# Reshaping a minibinder against a DUF2508 protein

The target was a DUF2508 domain-containing protein from Clostridium cadaveris: MDKEEFQKKDKNLDKLLKTIDKKEDEFWENYLDEDAMPNDLLDEAKHIIILQKHVIRNLLVKIKILEEKI

The starting design was an 83-residue minibinder: SLVEEIERLMRRVDRRAERAHAAKLRNRRAAAAGGDPPPSPDDVKKPFEEIVEIWEIQKEMMAILARRLERLERELRRRRRRR

In silico complex, binder last:
Amino acid sequence: MDKEEFQKKDKNLDKLLKTIDKKEDEFWENYLDEDAMPNDLLDEAKHIIILQKHVIRNLLVKIKILEEKI
Amino acid sequence: SLVEEIERLMRRVDRRAERAHAAKLRNRRAAAAGGDPPPSPDDVKKPFEEIVEIWEIQKEMMAILARRLERLERELRRRRRRR
């Protein structure tokens, strides 16, 4: 019973990664906008950092679980 | 070890985040003091440079962890087949 769907990564993790990529692209577009406010851009960047930390914690948990099974 | 490497990278991120936060507070204080001139250009650039470095470090951590996870998943599949 070796199904390919068992090998798939968590769909929530994939969504987070795509959201991070999208928000990074939006950040750089806003950074180039001459009306951009520096502190607003820093708040956008901080949100991206938080999303990245969620991904990292998610991966660490998954690794710990799999290491215990092996 | 993977844990030691990730912890080291996390400490680097935390230090850069503190510097970016401090720079943001300095920029807000300068604006609130009623000075029309903004902080120096370096004071504005430094928080963005720290942010970019944080993103790169965290992307490195994510890549390291994803590769480890893939190896563990492959090893689990190998063990299940041998049983």

Let's begin with the site, a long helical surface. Target Phe27, Tyr31 and Leu42 marked one end, Ile49 and Ile56 the middle, and Ile63, Leu66 and Ile70 the far end, with charged residues alongside. The binder laid its second helix along this strip. All the structures and binding outcomes here came from computation, and none was measured. In each round, a script made swaps in the best binder so far, the current lead.

## Phe48Ile/Lys59Tyr

The model said Phe48Ile/Lys59Tyr left the interface about as strong as before, so the starting design remained the current lead. On the second helix, isoleucine kept the phenylalanine's hydrophobic partners except target Pro38. Tyrosine replaced a salt bridge to target Glu24 with a hydrogen bond and packing, perhaps a fair exchange.

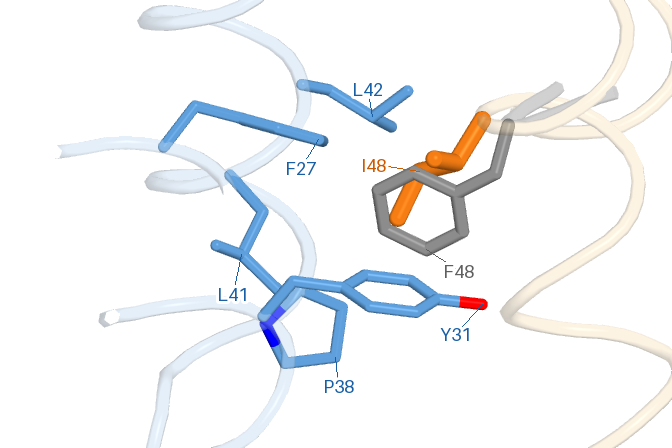
Phe48Ile is shown with the old side chain gray, the new one orange, and target residues including Phe27, Pro38 and Leu42 blue. Here and below, any dashes link polar atoms that lie close in one sampled model; the description keeps to bonds found in a majority of the models.

## Met62Phe/Arg80Tyr

The Met62Phe/Arg80Tyr variant showed poorer predicted binding. In mid-interface, methionine had rested against target Gln52, Val55 and Ile56; the rigid ring kept Val55 but turned toward Leu17 and Leu59. Nearby, binder Gln58 lost its hydrogen bond to target Gln52, and binder Lys59 its salt bridge. Near the binder's tail, tyrosine gave up a hydrogen bond to the backbone of target Met1.

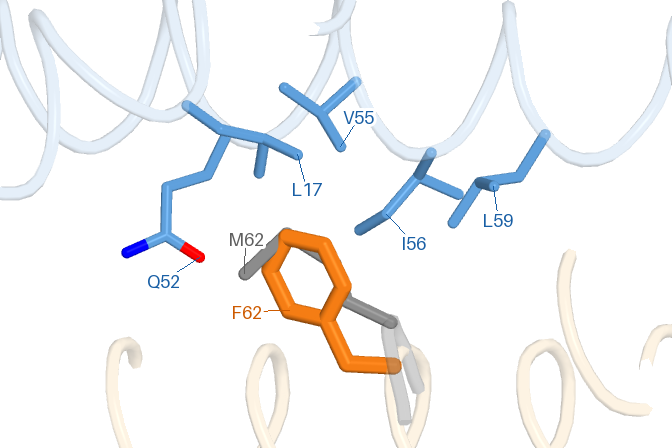
Met62Phe is shown among target Leu17, Gln52, Val55, Ile56 and Leu59.

## Asp14Glu/Phe48Leu

By the model's reckoning, Asp14Glu/Phe48Leu was a stronger binder, and it became the current lead. Leucine held on to target Phe27, Tyr31 and Leu42 while releasing Pro38 and Leu41. On the first helix, aspartate had grazed target Lys53, and glutamate found no lasting partner. The contacts did not explain this gain.

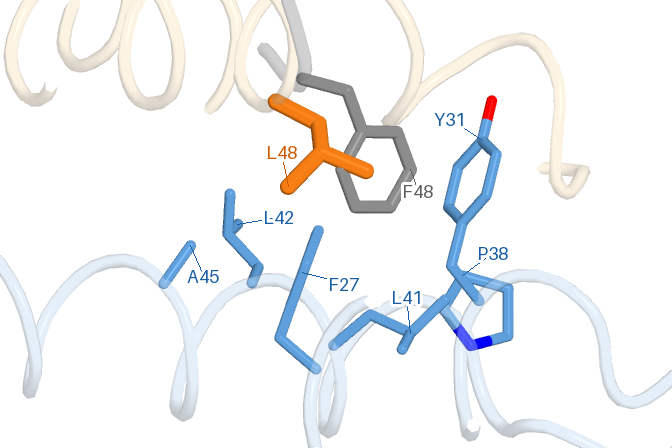
Phe48Leu is shown beside target Phe27, Tyr31, Pro38, Leu41 and Leu42.

## Leu69Trp/Glu73His

The model said Leu69Trp/Glu73His strengthened the interface, and both swaps were carried forward. Late in the second helix, tryptophan kept target Lys62 and Leu66, lost Ile63, and reached Phe6 and Lys9. Histidine settled against target Leu66, which glutamate had only brushed. Either ring may have helped by covering more surface.

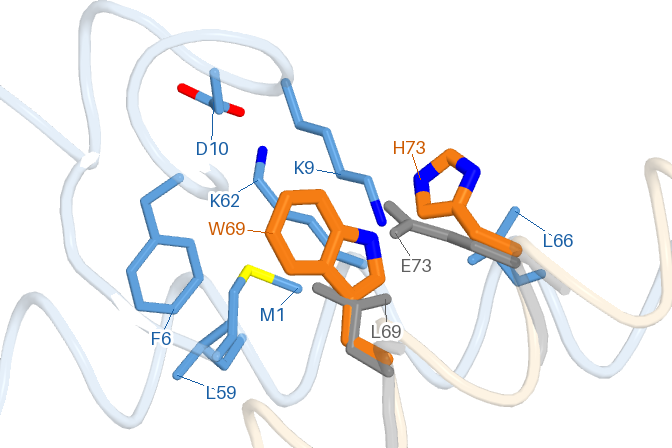
Leu69Trp/Glu73His is shown with target Phe6, Lys9, Lys62 and Leu66.

## Lys59Phe/Met61Ile/Leu72Met

The Lys59Phe/Met61Ile/Leu72Met variant showed far poorer predicted binding. In the current lead, the lysine paired with target Glu24, the methionine touched Ile56, and the leucine nestled among Ile63, Leu66, Glu67 and Ile70. The variant could not be placed reliably, leaving no new contacts to interpret.

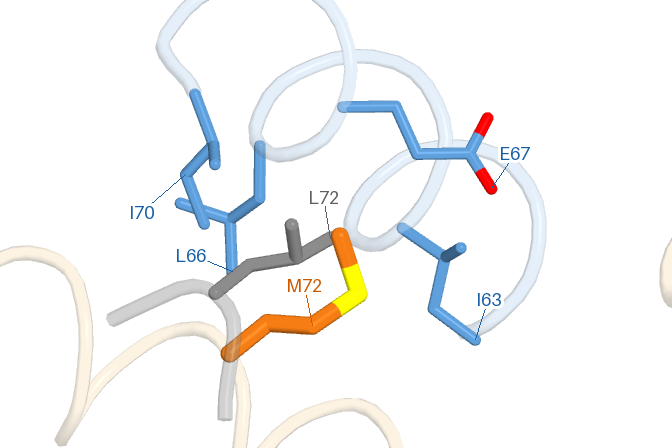
Leu72Met is shown with target Ile63, Leu66, Glu67 and Ile70.

## Pro41Ala/Leu76His

By the model's reckoning, Pro41Ala/Leu76His bound about as well as the current lead, which stayed. Early in the second helix, alanine skimmed target Pro38 just as proline had. At the other end, histidine added target Leu66 to Lys69 and Ile70, but binder Trp69 lost that same leucine, possibly cancelling any benefit.

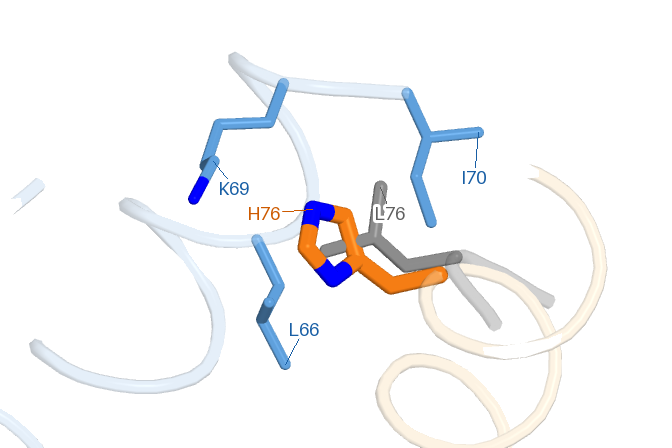
Leu76His is shown beside target Leu66, Lys69 and Ile70.

## Pro47Asp/Arg79Lys

The model said Pro47Asp/Arg79Lys weakened the interface. Aspartate pressed on target Leu42, which proline had only grazed, while near the binder's tail, lysine traded packing on target Ile70 for a hydrogen bond to its backbone. Binder Leu48 and Val52 lost target Tyr31 and Trp28, respectively. A charge against a hydrophobic patch may have unsettled that end.

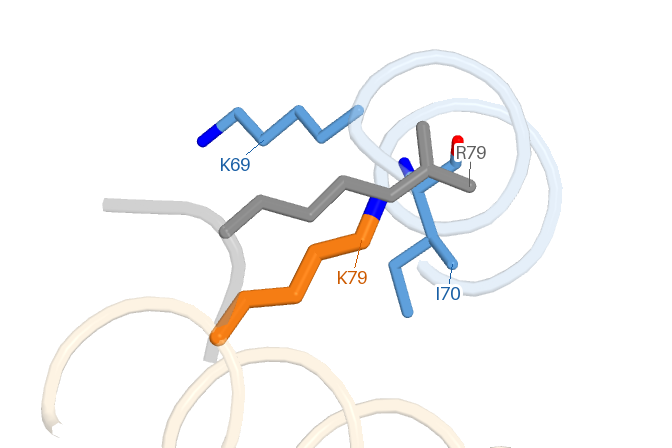
Arg79Lys is shown beside target Lys69 and Ile70.

## Ile51Leu/Leu72His

The Ile51Leu/Leu72His variant showed much poorer computed binding. At position 51 in the second helix, leucine kept target Leu42, Ala45 and Ile49 but lost Lys46. Histidine hydrogen-bonded to target Glu67 while letting go of Ile63 and Ile70, probably poor payment for the lost hydrophobic packing.

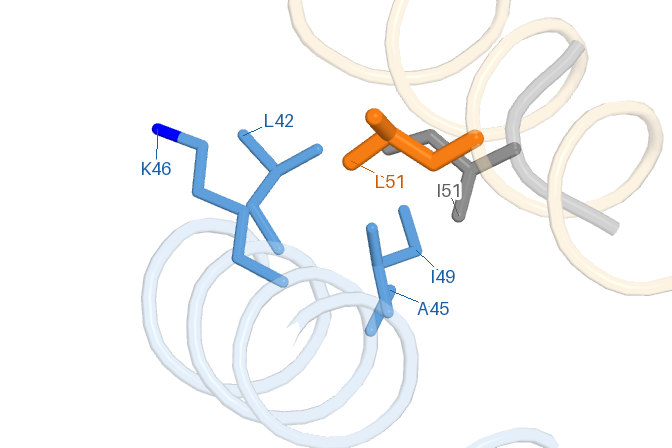
Ile51Leu is shown among target Leu42, Ala45, Lys46 and Ile49.

## Ser40Ala/Ala66Leu

By the model's reckoning, Ser40Ala/Ala66Leu was a weaker binder than the current lead. The swap at 40, in the binder's loop, removed a faint touch on target Pro38. The new leucine packed against target Leu17 and Leu59, where alanine had scarcely reached Leu59. Packing grew, so the contacts offered no clear explanation.

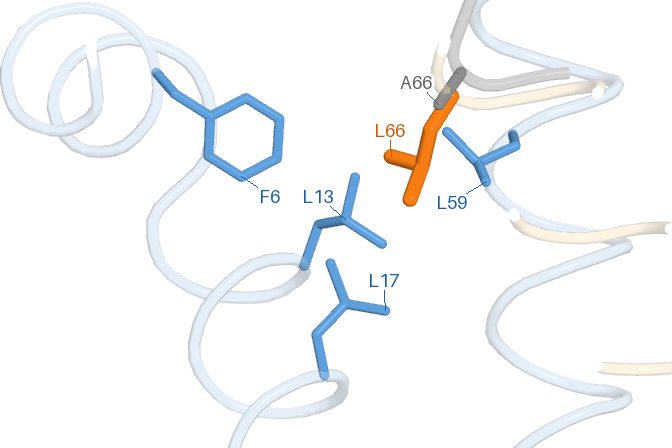
Ala66Leu is shown with target Phe6, Leu13, Leu17 and Leu59.

## Ile51Arg/Lys59Trp

The model said Ile51Arg/Lys59Trp weakened the interface severely. Arginine replaced packing on target Leu42 with a hydrogen bond to its backbone, and tryptophan touched target Glu24 without the salt bridge. Between them, binder Trp55 lost target Ala45, though it gained a hydrogen bond to Glu24. Putting a charge on the hydrophobic strip was one plausible cost.

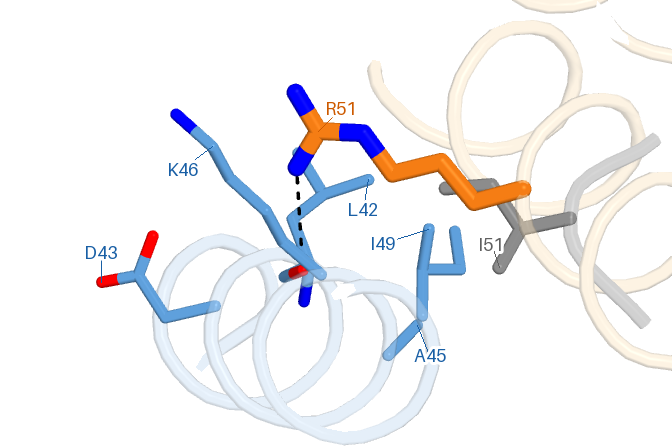
Ile51Arg is shown among target Leu42, Asp43, Ala45, Lys46 and Ile49.

## Leu65Phe/Glu75Ile

The Leu65Phe/Glu75Ile variant showed poorer modelled binding. Notice that both second-helix positions kept their partners: target Ile56, Leu59, Leu60 and Ile63 for 65, and Ile70 for 75. Binder Gln58 slipped off target Lys53, but the contacts otherwise said little about the decline.

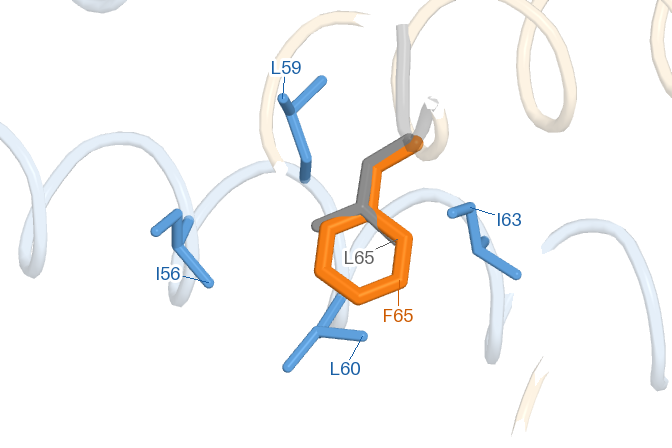
Leu65Phe is shown against target Ile56, Leu59, Leu60 and Ile63.

## Leu48Pro/Glu70Tyr

By the model's reckoning, Leu48Pro/Glu70Tyr bound more weakly than the current lead. Proline lost the leucine's whole patch of target Phe27, Tyr31, Leu41 and Leu42 and, lacking a backbone amide hydrogen, may also have distorted the helix. Farther along, tyrosine exchanged packing on target Met1 for a glancing touch on Phe6.

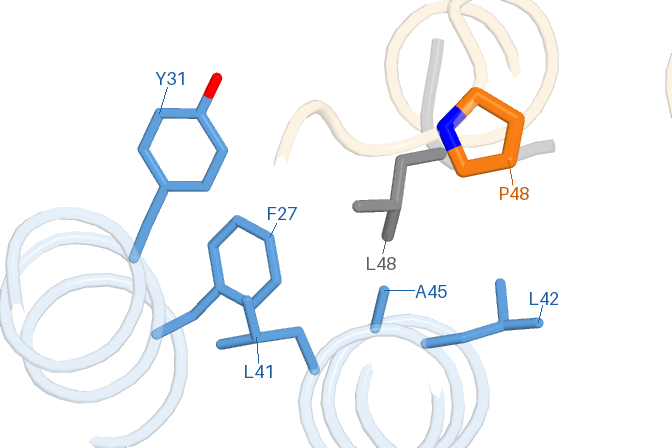
Leu48Pro is shown with target Phe27, Tyr31, Leu41 and Leu42.

## Leu48Glu/Leu72Ile/Glu75Trp

The model said Leu48Glu/Leu72Ile/Glu75Trp weakened the interface. Glutamate kept only a trace of contact with target Leu42, as one might expect of a charge facing a hydrophobic patch. Isoleucine lost target Ile63 and Ile70, and tryptophan, for all its size, simply retained target Ile70.

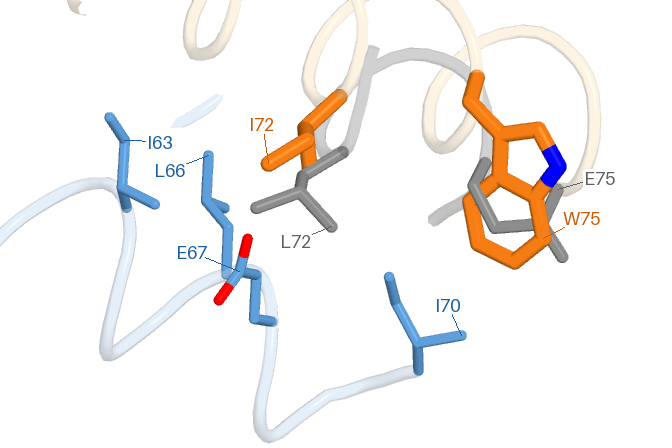
Leu72Ile/Glu75Trp is shown beside target Ile63, Leu66, Glu67 and Ile70.

## Val44Phe/Ala66Arg

The Val44Phe/Ala66Arg variant showed poorer predicted binding. Early in the second helix, phenylalanine added target Leu42 to Pro38, while arginine leaned more firmly on target Leu59 than alanine had. Both enlargements of binder Ala66 had now accompanied a decline, suggesting limited room, though neither was tested alone.

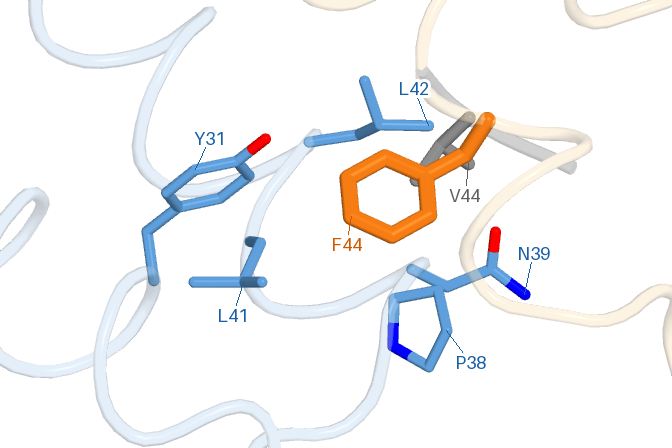
Val44Phe is shown near target Tyr31, Pro38 and Leu42.

## Ile51Leu/Leu72Val

By the model's reckoning, Ile51Leu/Leu72Val was weaker than the current lead. This time leucine at 51 lost target Leu42, and valine fell short of target Ile63 and Ile70. Ile51Leu had fared far worse with histidine at 72, suggesting that a small hydrocarbon suited this spot better than a polar ring.

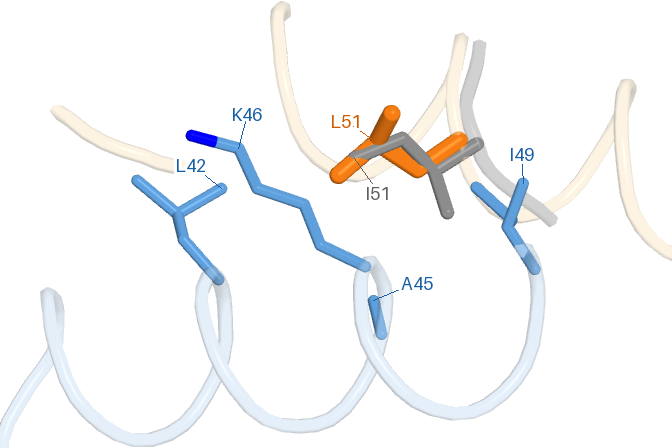
Ile51Leu is shown with target Leu42, Ala45, Lys46 and Ile49.

## His21Phe/Lys24Met/Pro47Val

The model said His21Phe/Lys24Met/Pro47Val strengthened the interface, making this variant the current lead. On the first helix, histidine had lacked a stable partner, whereas phenylalanine covered target Lys46, Ile49 and Ile50. Methionine kept target Leu42 and packed against Lys46, removing a close approach of positive charges. Valine firmed up the touch on target Leu42. Broader packing and less repulsion plausibly outweighed lost contacts, including those with target Tyr31 and Pro38, but no single swap could be credited.

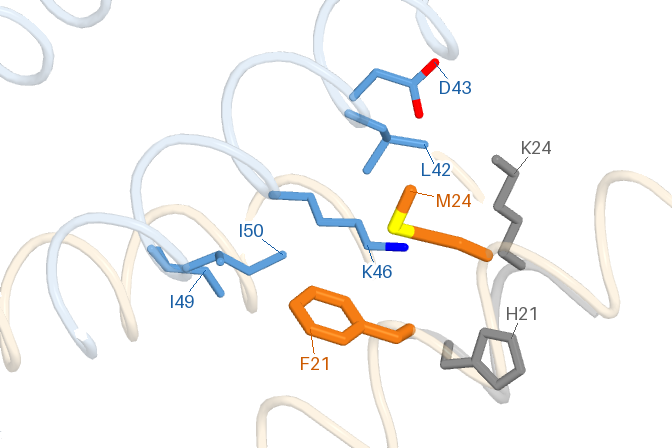
His21Phe/Lys24Met is shown with target Leu42, Asp43, Lys46, Ile49 and Ile50, the old binder laid onto the new pose.

## Ile6Leu/Arg68Glu

The Ile6Leu/Arg68Glu variant showed essentially unchanged predicted binding and was not kept. On the first helix, leucine drew back from target Leu60 as binder Glu7 moved in. At 68, glutamate still packed against target Ile63, but the salt bridge to Glu67 became a meeting of like charges. That bridge perhaps mattered little.

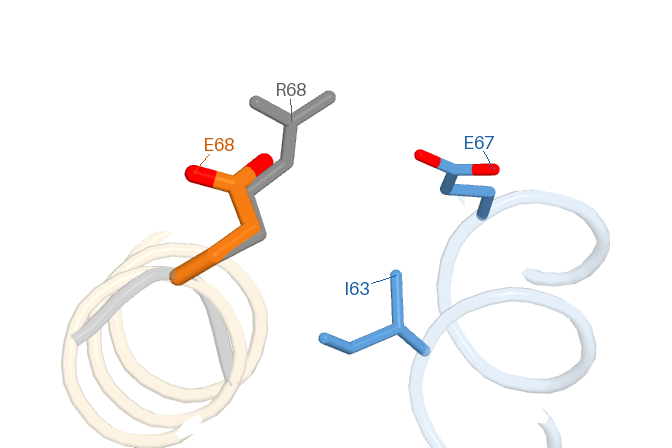
Arg68Glu is shown beside target Ile63 and Glu67.

## Asp14Glu/His21Phe/Lys24Met/Pro47Val/Phe48Leu/Leu69Trp/Glu73His

The best design overall carried these swaps: SLVEEIERLMRRVERRAERAFAAMLRNRRAAAAGGDPPPSPDDVKKVLEEIVEIWEIQKEMMAILARRWERLHRELRRRRRRR

It was predicted to bind far better than the start, with a confidently modelled interface. The second helix still ran along the strip, and the first now lay beside it, with binder Glu7, Glu14 and Arg28 forming salt bridges to target Lys64, Arg57 and Asp43, respectively.

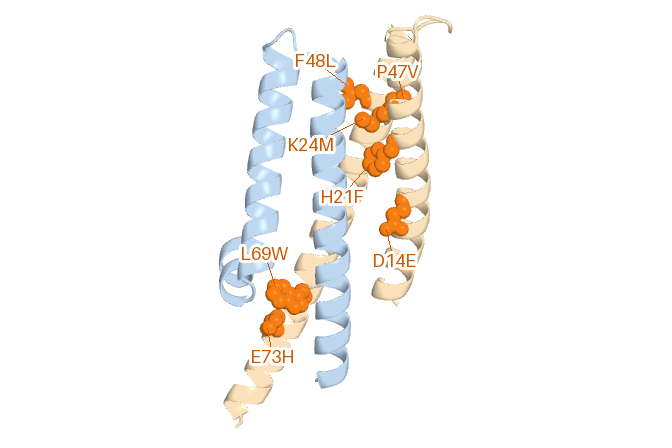
The final complex is shown with the target pale blue, the binder pale orange, and side chains that differ from the start as orange spheres.

## What this target wants from a binder

So what did the predictions favor, bearing in mind that swaps always came in groups? Chiefly, a well-fitted hydrophobic face on the binder's second helix: Leu48 against target Phe27 and Leu42, Ile51 against target Ala45 and Ile49, and Met62 and Leu65 around target Ile56. Binder Trp55 and the hydrogen-bonding Gln58 held the middle, though neither was varied. At the far end, they favored rings at 69 and 73, and leucine at 72, where every replacement accompanied a loss.

They also favored hydrophobic side chains at binder positions 21, 24 and 47, around target Leu42, Lys46 and Ile49. Salt bridges looked more negotiable: 68 tolerated a charge reversal, and 59 a hydrogen-bonding tyrosine, although variants with phenylalanine or tryptophan at 59 fared far worse.

The predictions argued against charges at binder positions 47, 48 and 51, proline at 48, and extra bulk at 62, 65 and 66. Along this strip, they favored side chains that fitted over those that merely touched more of the target.